# Designing a minibinder against a Roseburia ArsR family regulator

Our target is an ArsR family transcriptional regulator from Roseburia.

Target sequence: MRSRVMEMESVFLDNLPDTANMILNILWDKNEEMCTAELTEAVNEVYNRRWEKGLIQEFINLLIRMDYVEKKRHGFRVYYTALGSDYEL

Starting binder sequence: QAELPALSESQRERVAAAKRRFFRAIDRGDLSKAERAAEGRRFLAGVEAFLSPEQYRALREIFLRLFGILVGLPQ

Folding the sequences together gives this model.
């Protein structure tokens, strides 16, 4: 079990920007690896938004820095998964 | 682990309010990089007004580590 939370860090970990939460919700609901293009399409469809892929990528990168998302590489393609029970513990 | 300065309840509430405003801004999705940087600077200046120097340095370090690239501010 990893704890990265100090009292001051909890200020930012208690809640996330709405965009980041939408991405996480999609990843948790799908429970599969998704590339940026798939995530962008899913977020826009589920939440009725018209966000660009580049914006979604910036929030994916934020989620990686916060240890909520893991980047996976399969050949020349990059996919993302939510960290969970399948995370090697 | 380094010891971090504790926030009072009042400071915690004011930081949370500043955070909510910052999140609402970046969640618009239509801000330029320069506009996101301005919102980041606004957040930092806002919290500096009621934090001690030690509290501010700790919060600023964490903020820039997490959001610096997204808002385009130097680490």

All the structures and binding effects here are computed rather than measured, and they may be mistaken.

## 1. Proline in place of Arg28

With proline in place of the binder's Arg28, predicted affinity for the target is reduced. Either residue, here in helix 1, only grazes target Trp51. But nearby, binder Ile26 loses its packing on target Pro17 and Phe59, and binder Leu70 leaves target Leu62. Proline cannot donate a backbone hydrogen bond, so it may disturb the turn that positions Ile26. We keep the arginine.

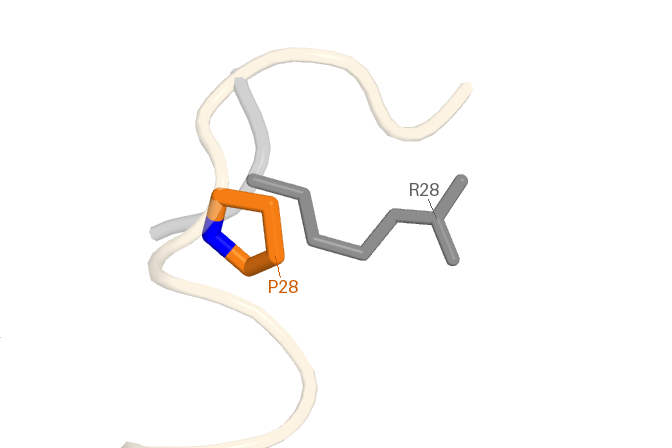
Proline (orange, new) in place of Arg28 (gray, old), with no target residue, otherwise shown in blue, close enough to draw. Only one of the repeated predictions is pictured each time, with dashes for its possible hydrogen bonds; some don't hold up in repeat predictions, and the text doesn't count them.

## 2. Valine in place of Leu59

Should we put valine in place of the binder's Leu59, recognition of the target is predicted to deteriorate. From helix 3, leucine reaches both Met8 and Phe12 of the target. Valine reaches only Phe12, and binder Leu70 again loses target Leu62. Valine is probably too short to span this hydrophobic patch, so leucine stays.

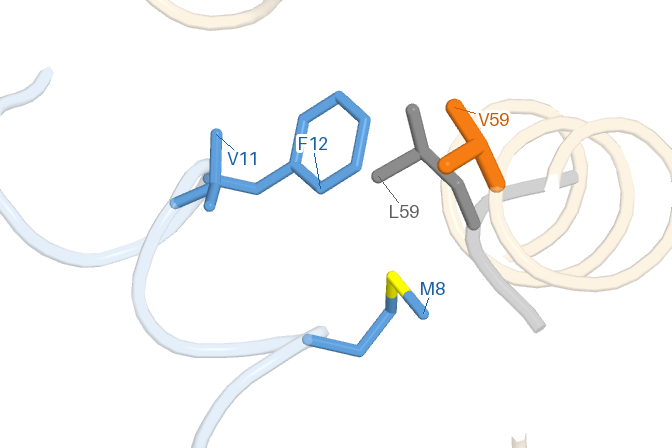
Valine in place of Leu59, with target Met8, Val11 and Phe12.

## 3. Tyrosine in place of Phe67

Benchmarked against the best design so far, still our starting sequence, the design with tyrosine in place of Phe67 ranks higher for predicted binding. The old ring, on binder helix 3, lies against target Phe12 and Leu62. Tyrosine holds both and adds target Pro17 and Met66, while binder Lys19 gains packing on target Asn15. The new hydroxyl shows no hydrogen bond, so the benefit may come from a fuller fit among these nonpolar side chains. We carry Tyr67 forward.

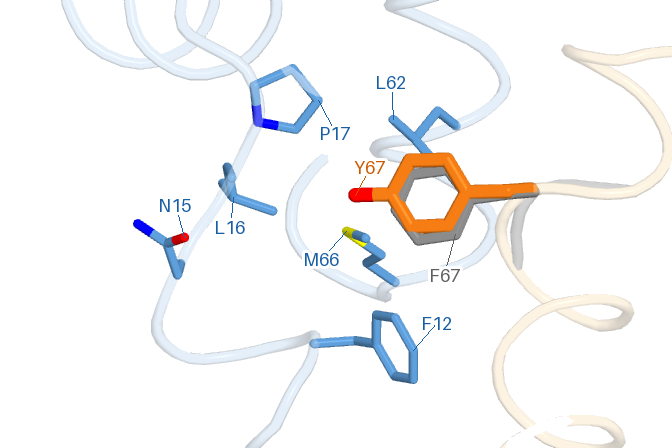
Tyrosine in place of Phe67, among target Phe12, Asn15, Leu16, Pro17, Leu62 and Met66.

## 4. Asparagine in place of Phe63

Asparagine in place of the binder's Phe63 makes predicted binding far weaker. In helix 3, Phe63 rests against target Phe12, whereas asparagine finds no lasting partner. The binder shifts and picks up hydrogen bonds elsewhere, but its Leu7 leaves target Met8, its Arg12 loses a salt bridge to target Glu7, and its Lys19 loses a hydrogen bond to the backbone of target Val11. A small polar amide is presumably poor cover for the target's aromatic ring, and we keep Phe63.

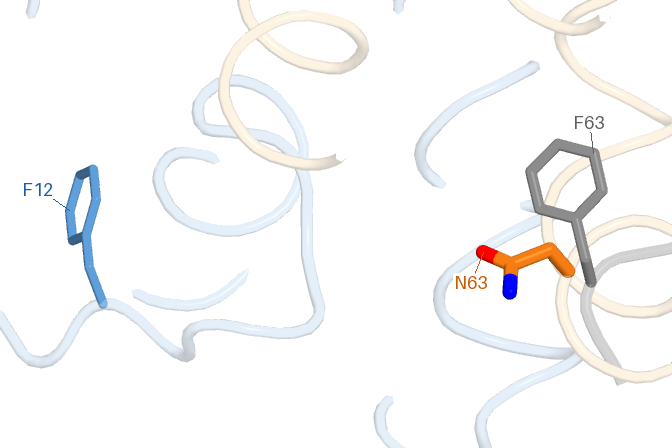
Asparagine in place of Phe63, with target Phe12.

## 5. Glutamine in place of Leu66

Predicted affinity falls sharply with glutamine in place of the binder's Leu66. This helix 3 leucine nestles against target Phe12, Arg65 and Met66, and its backbone hydrogen-bonds to that arginine. Glutamine merely brushes target Leu62, Arg65 and Met66, and the binder moves, giving up the same Leu7, Arg12 and Lys19 contacts as in the previous design. The surface around target Phe12 again seems to need a nonpolar partner, so Leu66 remains.

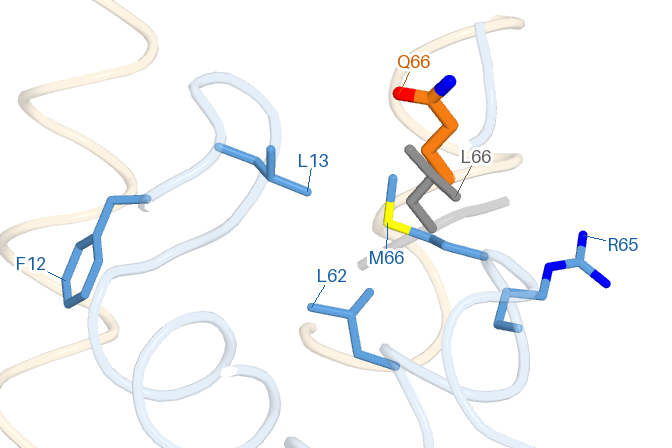
Glutamine in place of Leu66, near target Phe12, Leu13, Leu62, Arg65 and Met66.

## 6. Leucine in place of Phe23

If we put leucine in place of the binder's Phe23, recognition is expected to deteriorate greatly. The phenylalanine extends from helix 1 across a target loop, covering Asn15, Leu16 and Pro17. Leucine misses Leu16, and binder Ile26 also loses target Pro17. Being hydrophobic is apparently not enough: this loop seems to suit a broad, flat ring. We keep Phe23.

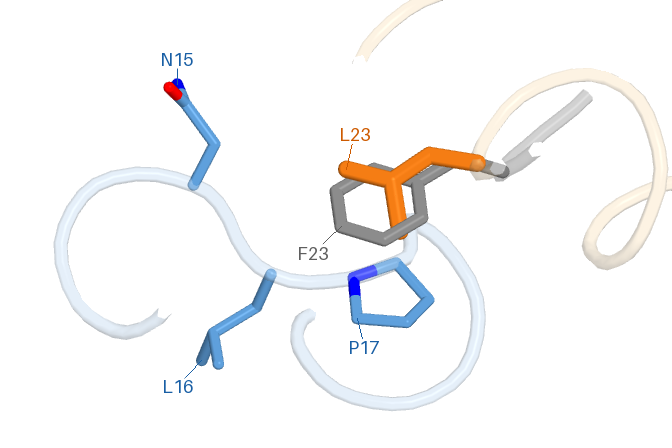
Leucine in place of Phe23, beside target Asn15, Leu16 and Pro17.

## 7. Leucine in place of Phe23, isoleucine in place of Phe63

Against the best design so far, a binder with leucine in place of Phe23 and isoleucine in place of Phe63 ranks far lower for predicted binding. The original rings cover the target's Asn15 to Pro17 loop and its Phe12, respectively. This binder cannot be placed reliably on the target, so we have no new contacts to read. Since Leu23 is already costly alone, we cannot tell what Ile63 contributes. We take neither.

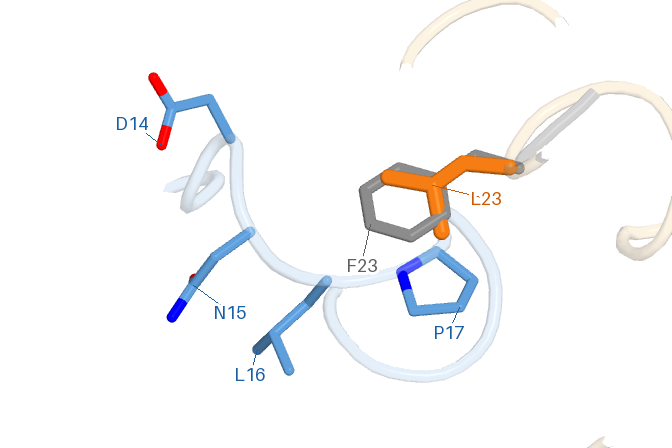
Leucine in place of Phe23, with target Asp14, Asn15, Leu16 and Pro17.

## 8. Proline in place of Ile69

Proline in place of the binder's Ile69 makes modelled binding stronger. Isoleucine, late in helix 3, hardly meets target Arg65, while proline settles against it. Its compact ring may suit the arginine's hydrocarbon stem, and a helix may accommodate proline more easily near its end. Notice that binder Leu7, Arg12 and Lys19 lose their links to target Met8, Glu7 and Val11, so those losses alone need not spoil a design. We carry Pro69 forward with Tyr67.

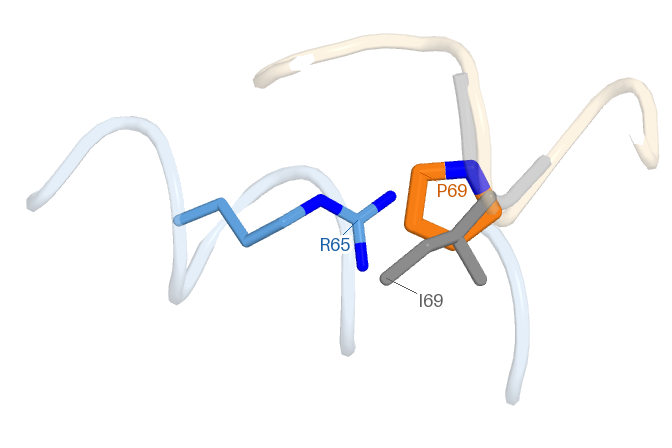
Proline in place of Ile69, next to target Arg65.

## 9. Isoleucine in place of Phe23

With isoleucine in place of the binder's Phe23, computed affinity is greatly reduced. Isoleucine retains target Asn15 but loses Leu16 and Pro17. The effects spread: binder Ile26 leaves target Phe59, binder Asp27 loses its hydrogen bond to target Thr19, and binder Leu70 leaves target Leu62. As with leucine, a branched aliphatic side chain seems unable to stand in for the ring, which stays.

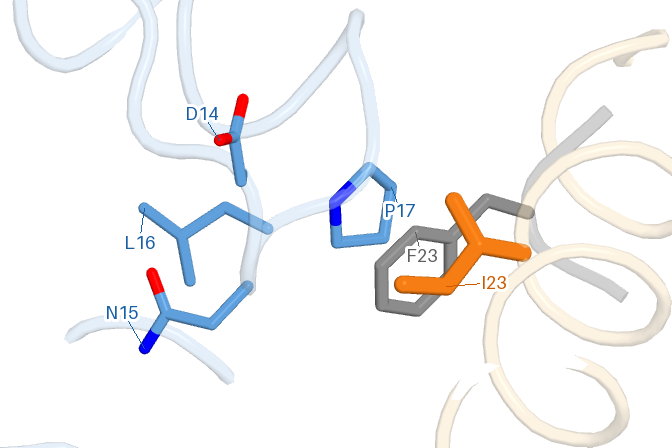
Isoleucine in place of Phe23, with target Asp14, Asn15, Leu16 and Pro17.

## 10. Phenylalanine in place of Ile26, proline in place of Arg65

Should the binder carry phenylalanine in place of Ile26 and proline in place of its own Arg65, recognition is predicted to be far poorer. In helix 1, Ile26 bridges target Pro17 and Phe59, but phenylalanine touches only Phe59. At binder position 65, old and new residues alike just skim the target's Arg65. The binder shifts, and its Asp27 comes away from target Pro17 and Asp18. The larger ring could crowd that loop, or proline could distort helix 3. We cannot separate the two, and we drop both.

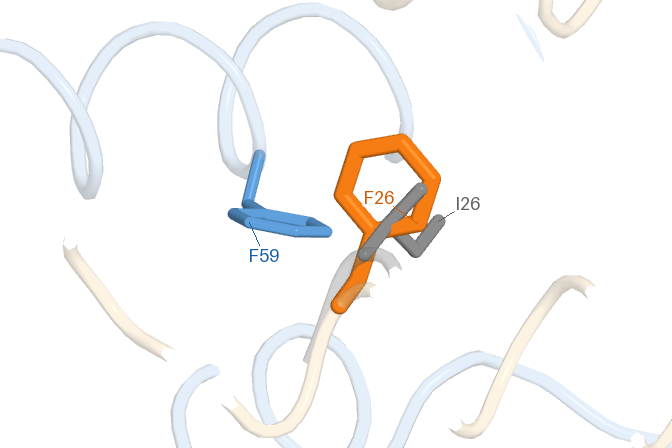
Phenylalanine in place of Ile26, with target Phe59 and the old binder laid onto the new pose.

## 11. Leucine in place of Tyr67

Compared with the best design so far, the binder with leucine in place of Tyr67 ranks lower for predicted binding. With Pro69 present, tyrosine leans on target Pro17 and Leu62; leucine touches Phe12 and Leu62 instead. The binder repositions, bringing its Leu7 back to target Met8 and its Lys19 to target Val11 and Phe12. Those gains apparently do not make up for the missing ring, so we keep tyrosine.

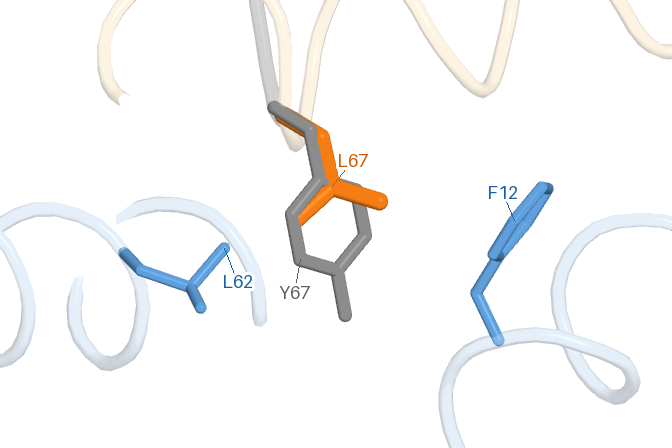
Leucine in place of Tyr67, with target Phe12 and Leu62 and the old binder overlaid on the new pose.

## 12. Phenylalanine in place of Tyr67

Phenylalanine in place of the binder's Tyr67 leaves predicted binding about the same. Like leucine, it touches target Phe12 and Leu62 without Pro17, and a shift restores the same contacts for binder Leu7 and Lys19. The partners alone therefore do not explain why it fares better than leucine, but aromatic shape may. Tyrosine's earlier advantage seems to depend on the surrounding sequence, which now includes Pro69. Tyr67 stays.

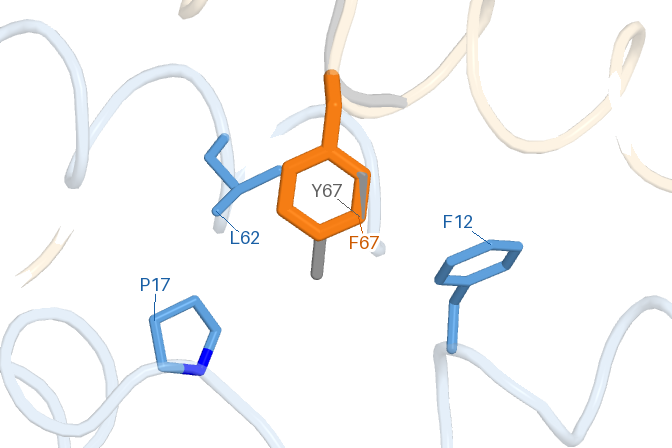
Phenylalanine in place of Tyr67, with target Phe12, Pro17 and Leu62 and the old binder laid onto the new pose.

## 13. Alanine in place of Gly46, valine in place of Ala58

With alanine in place of the binder's Gly46 and valine in place of its Ala58, predicted affinity improves. Neither position, in helices 2 and 3 respectively, holds a steady contact with the target before or after. Yet the pose changes: binder Leu4 and Leu7 meet target Met8, and binder Lys19 regains the backbone of target Val11. Alanine favors a helix more than glycine does, and valine adds nonpolar bulk, so the pair may act through the binder's own fold. We cannot credit either alone, and we carry both forward.

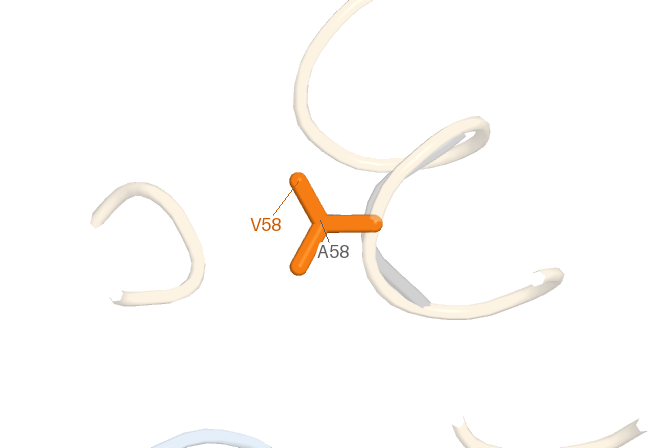
Valine in place of Ala58, with the old binder overlaid on the new pose and no target residue near enough to draw.

## 14. Glutamine in place of Glu3, phenylalanine in place of Leu70

If the binder has glutamine in place of Glu3 and phenylalanine in place of Leu70, recognition is expected to worsen. Position 3, in the opening loop, has no stable target partner either way. In helix 3, Leu70 fits against target Glu58, Phe59 and Leu62, and phenylalanine loses Leu62. The binder shifts and sheds the Leu4, Leu7 and Lys19 contacts it has just gained. An awkward fit for the ring is plausible, though the replacements are not tested separately. We keep neither.

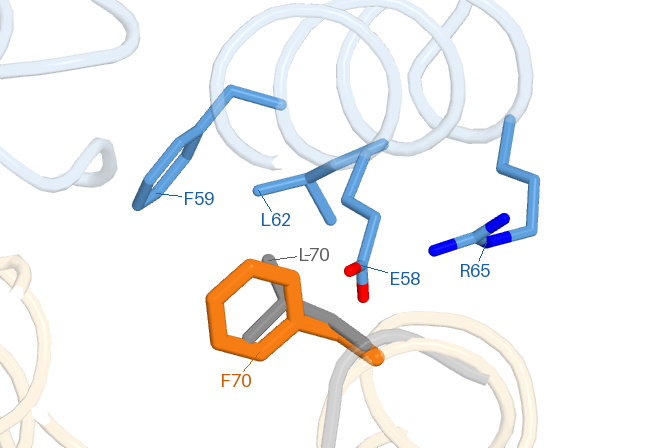
Phenylalanine in place of Leu70, with target Glu58, Phe59, Leu62 and Arg65.

## 15. Aspartate in place of Glu3, glutamate in place of Leu7

Set against the best design so far, a binder with aspartate in place of Glu3 and glutamate in place of Leu7 ranks about equally for predicted binding. Position 3 still has no steady partner, and the charged glutamate gives up leucine's contact with target Met8. As the pose shifts, binder Leu4 also leaves Met8, and binder Lys19 loses its bond to target Val11 and its packing on Phe12. This suggests that the opening loop's contacts count for little. We adopt neither replacement.

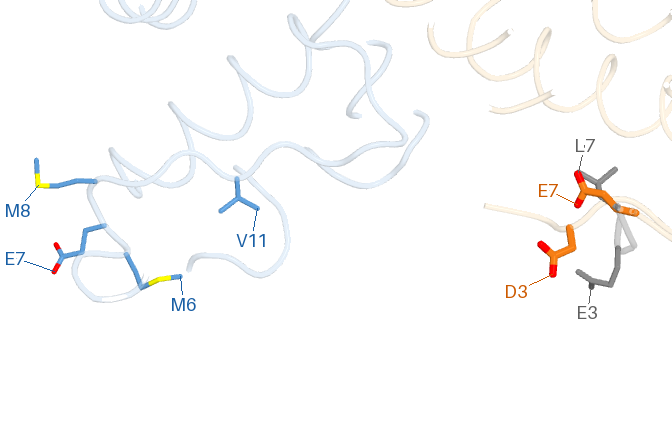
Glutamate in place of Leu7 and aspartate in place of Glu3, with target Met6, Glu7, Met8 and Val11.

## 16. Glutamate in place of Pro69

Glutamate in place of the binder's Pro69 makes predicted binding weaker. It trades proline's packing on target Arg65 for a salt bridge, while target Met8 loses binder Leu59 and gains binder Gln55. Pairing charges sounds attractive, but both must shed some water, which may leave the bridge worth less than proline's snug fit. We keep Pro69.

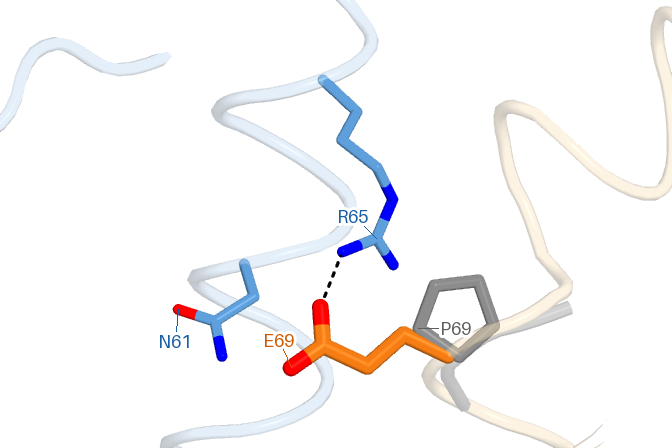
Glutamate in place of Pro69, with target Asn61 and Arg65.

## What this target wants from a binder

Our best design overall is design 13, which combines Ala46, Val58, Tyr67 and Pro69 and ranks far above the start for predicted binding.

Final binder sequence: QAELPALSESQRERVAAAKRRFFRAIDRGDLSKAERAAEGRRFLAAVEAFLSPEQYRVLREIFLRLYGPLVGLPQ

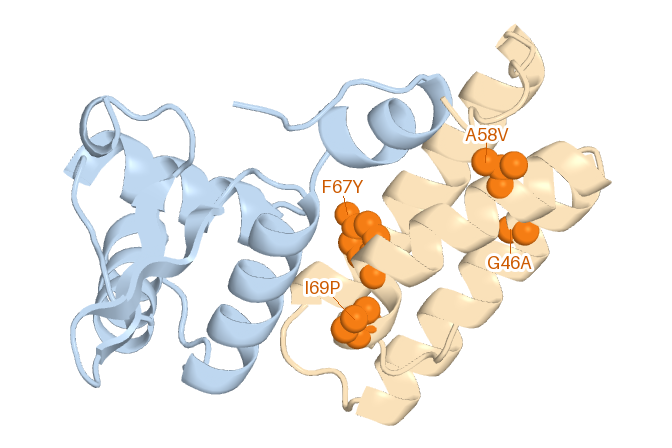
The whole final complex, with the target pale blue, the binder pale orange and the side chains that differ from the start as orange spheres.

The predictions favor a hydrophobic face built around the target's Phe12, supplied by binder Phe43, Leu59, Ile62, Phe63, Leu66 and Tyr67. Within it, they prefer leucine's reach at 59, nonpolar side chains at 63 and 66, and an aromatic ring at 67. They strongly favor phenylalanine at binder position 23, over the target's Asn15 to Pro17 loop, and they also favor proline at 69, against target Arg65. Binder Ile26 and Leu70, both on target Phe59, look worth keeping, as do Ala46 and Val58, although that evidence comes from paired replacements.

Around this core, binder Lys19 and Asp27 make hydrogen bonds, and binder Arg12, Arg36 and Arg65 pair with target Glu7, Glu58 and Glu9, respectively. None is replaced alone, so their individual worth remains open.

On the binder, the predictions argue against polar amides at 63 and 66, branched aliphatic side chains at 23 and 67, valine at 59, proline at 28, and trading the proline at 69 for a salt bridge.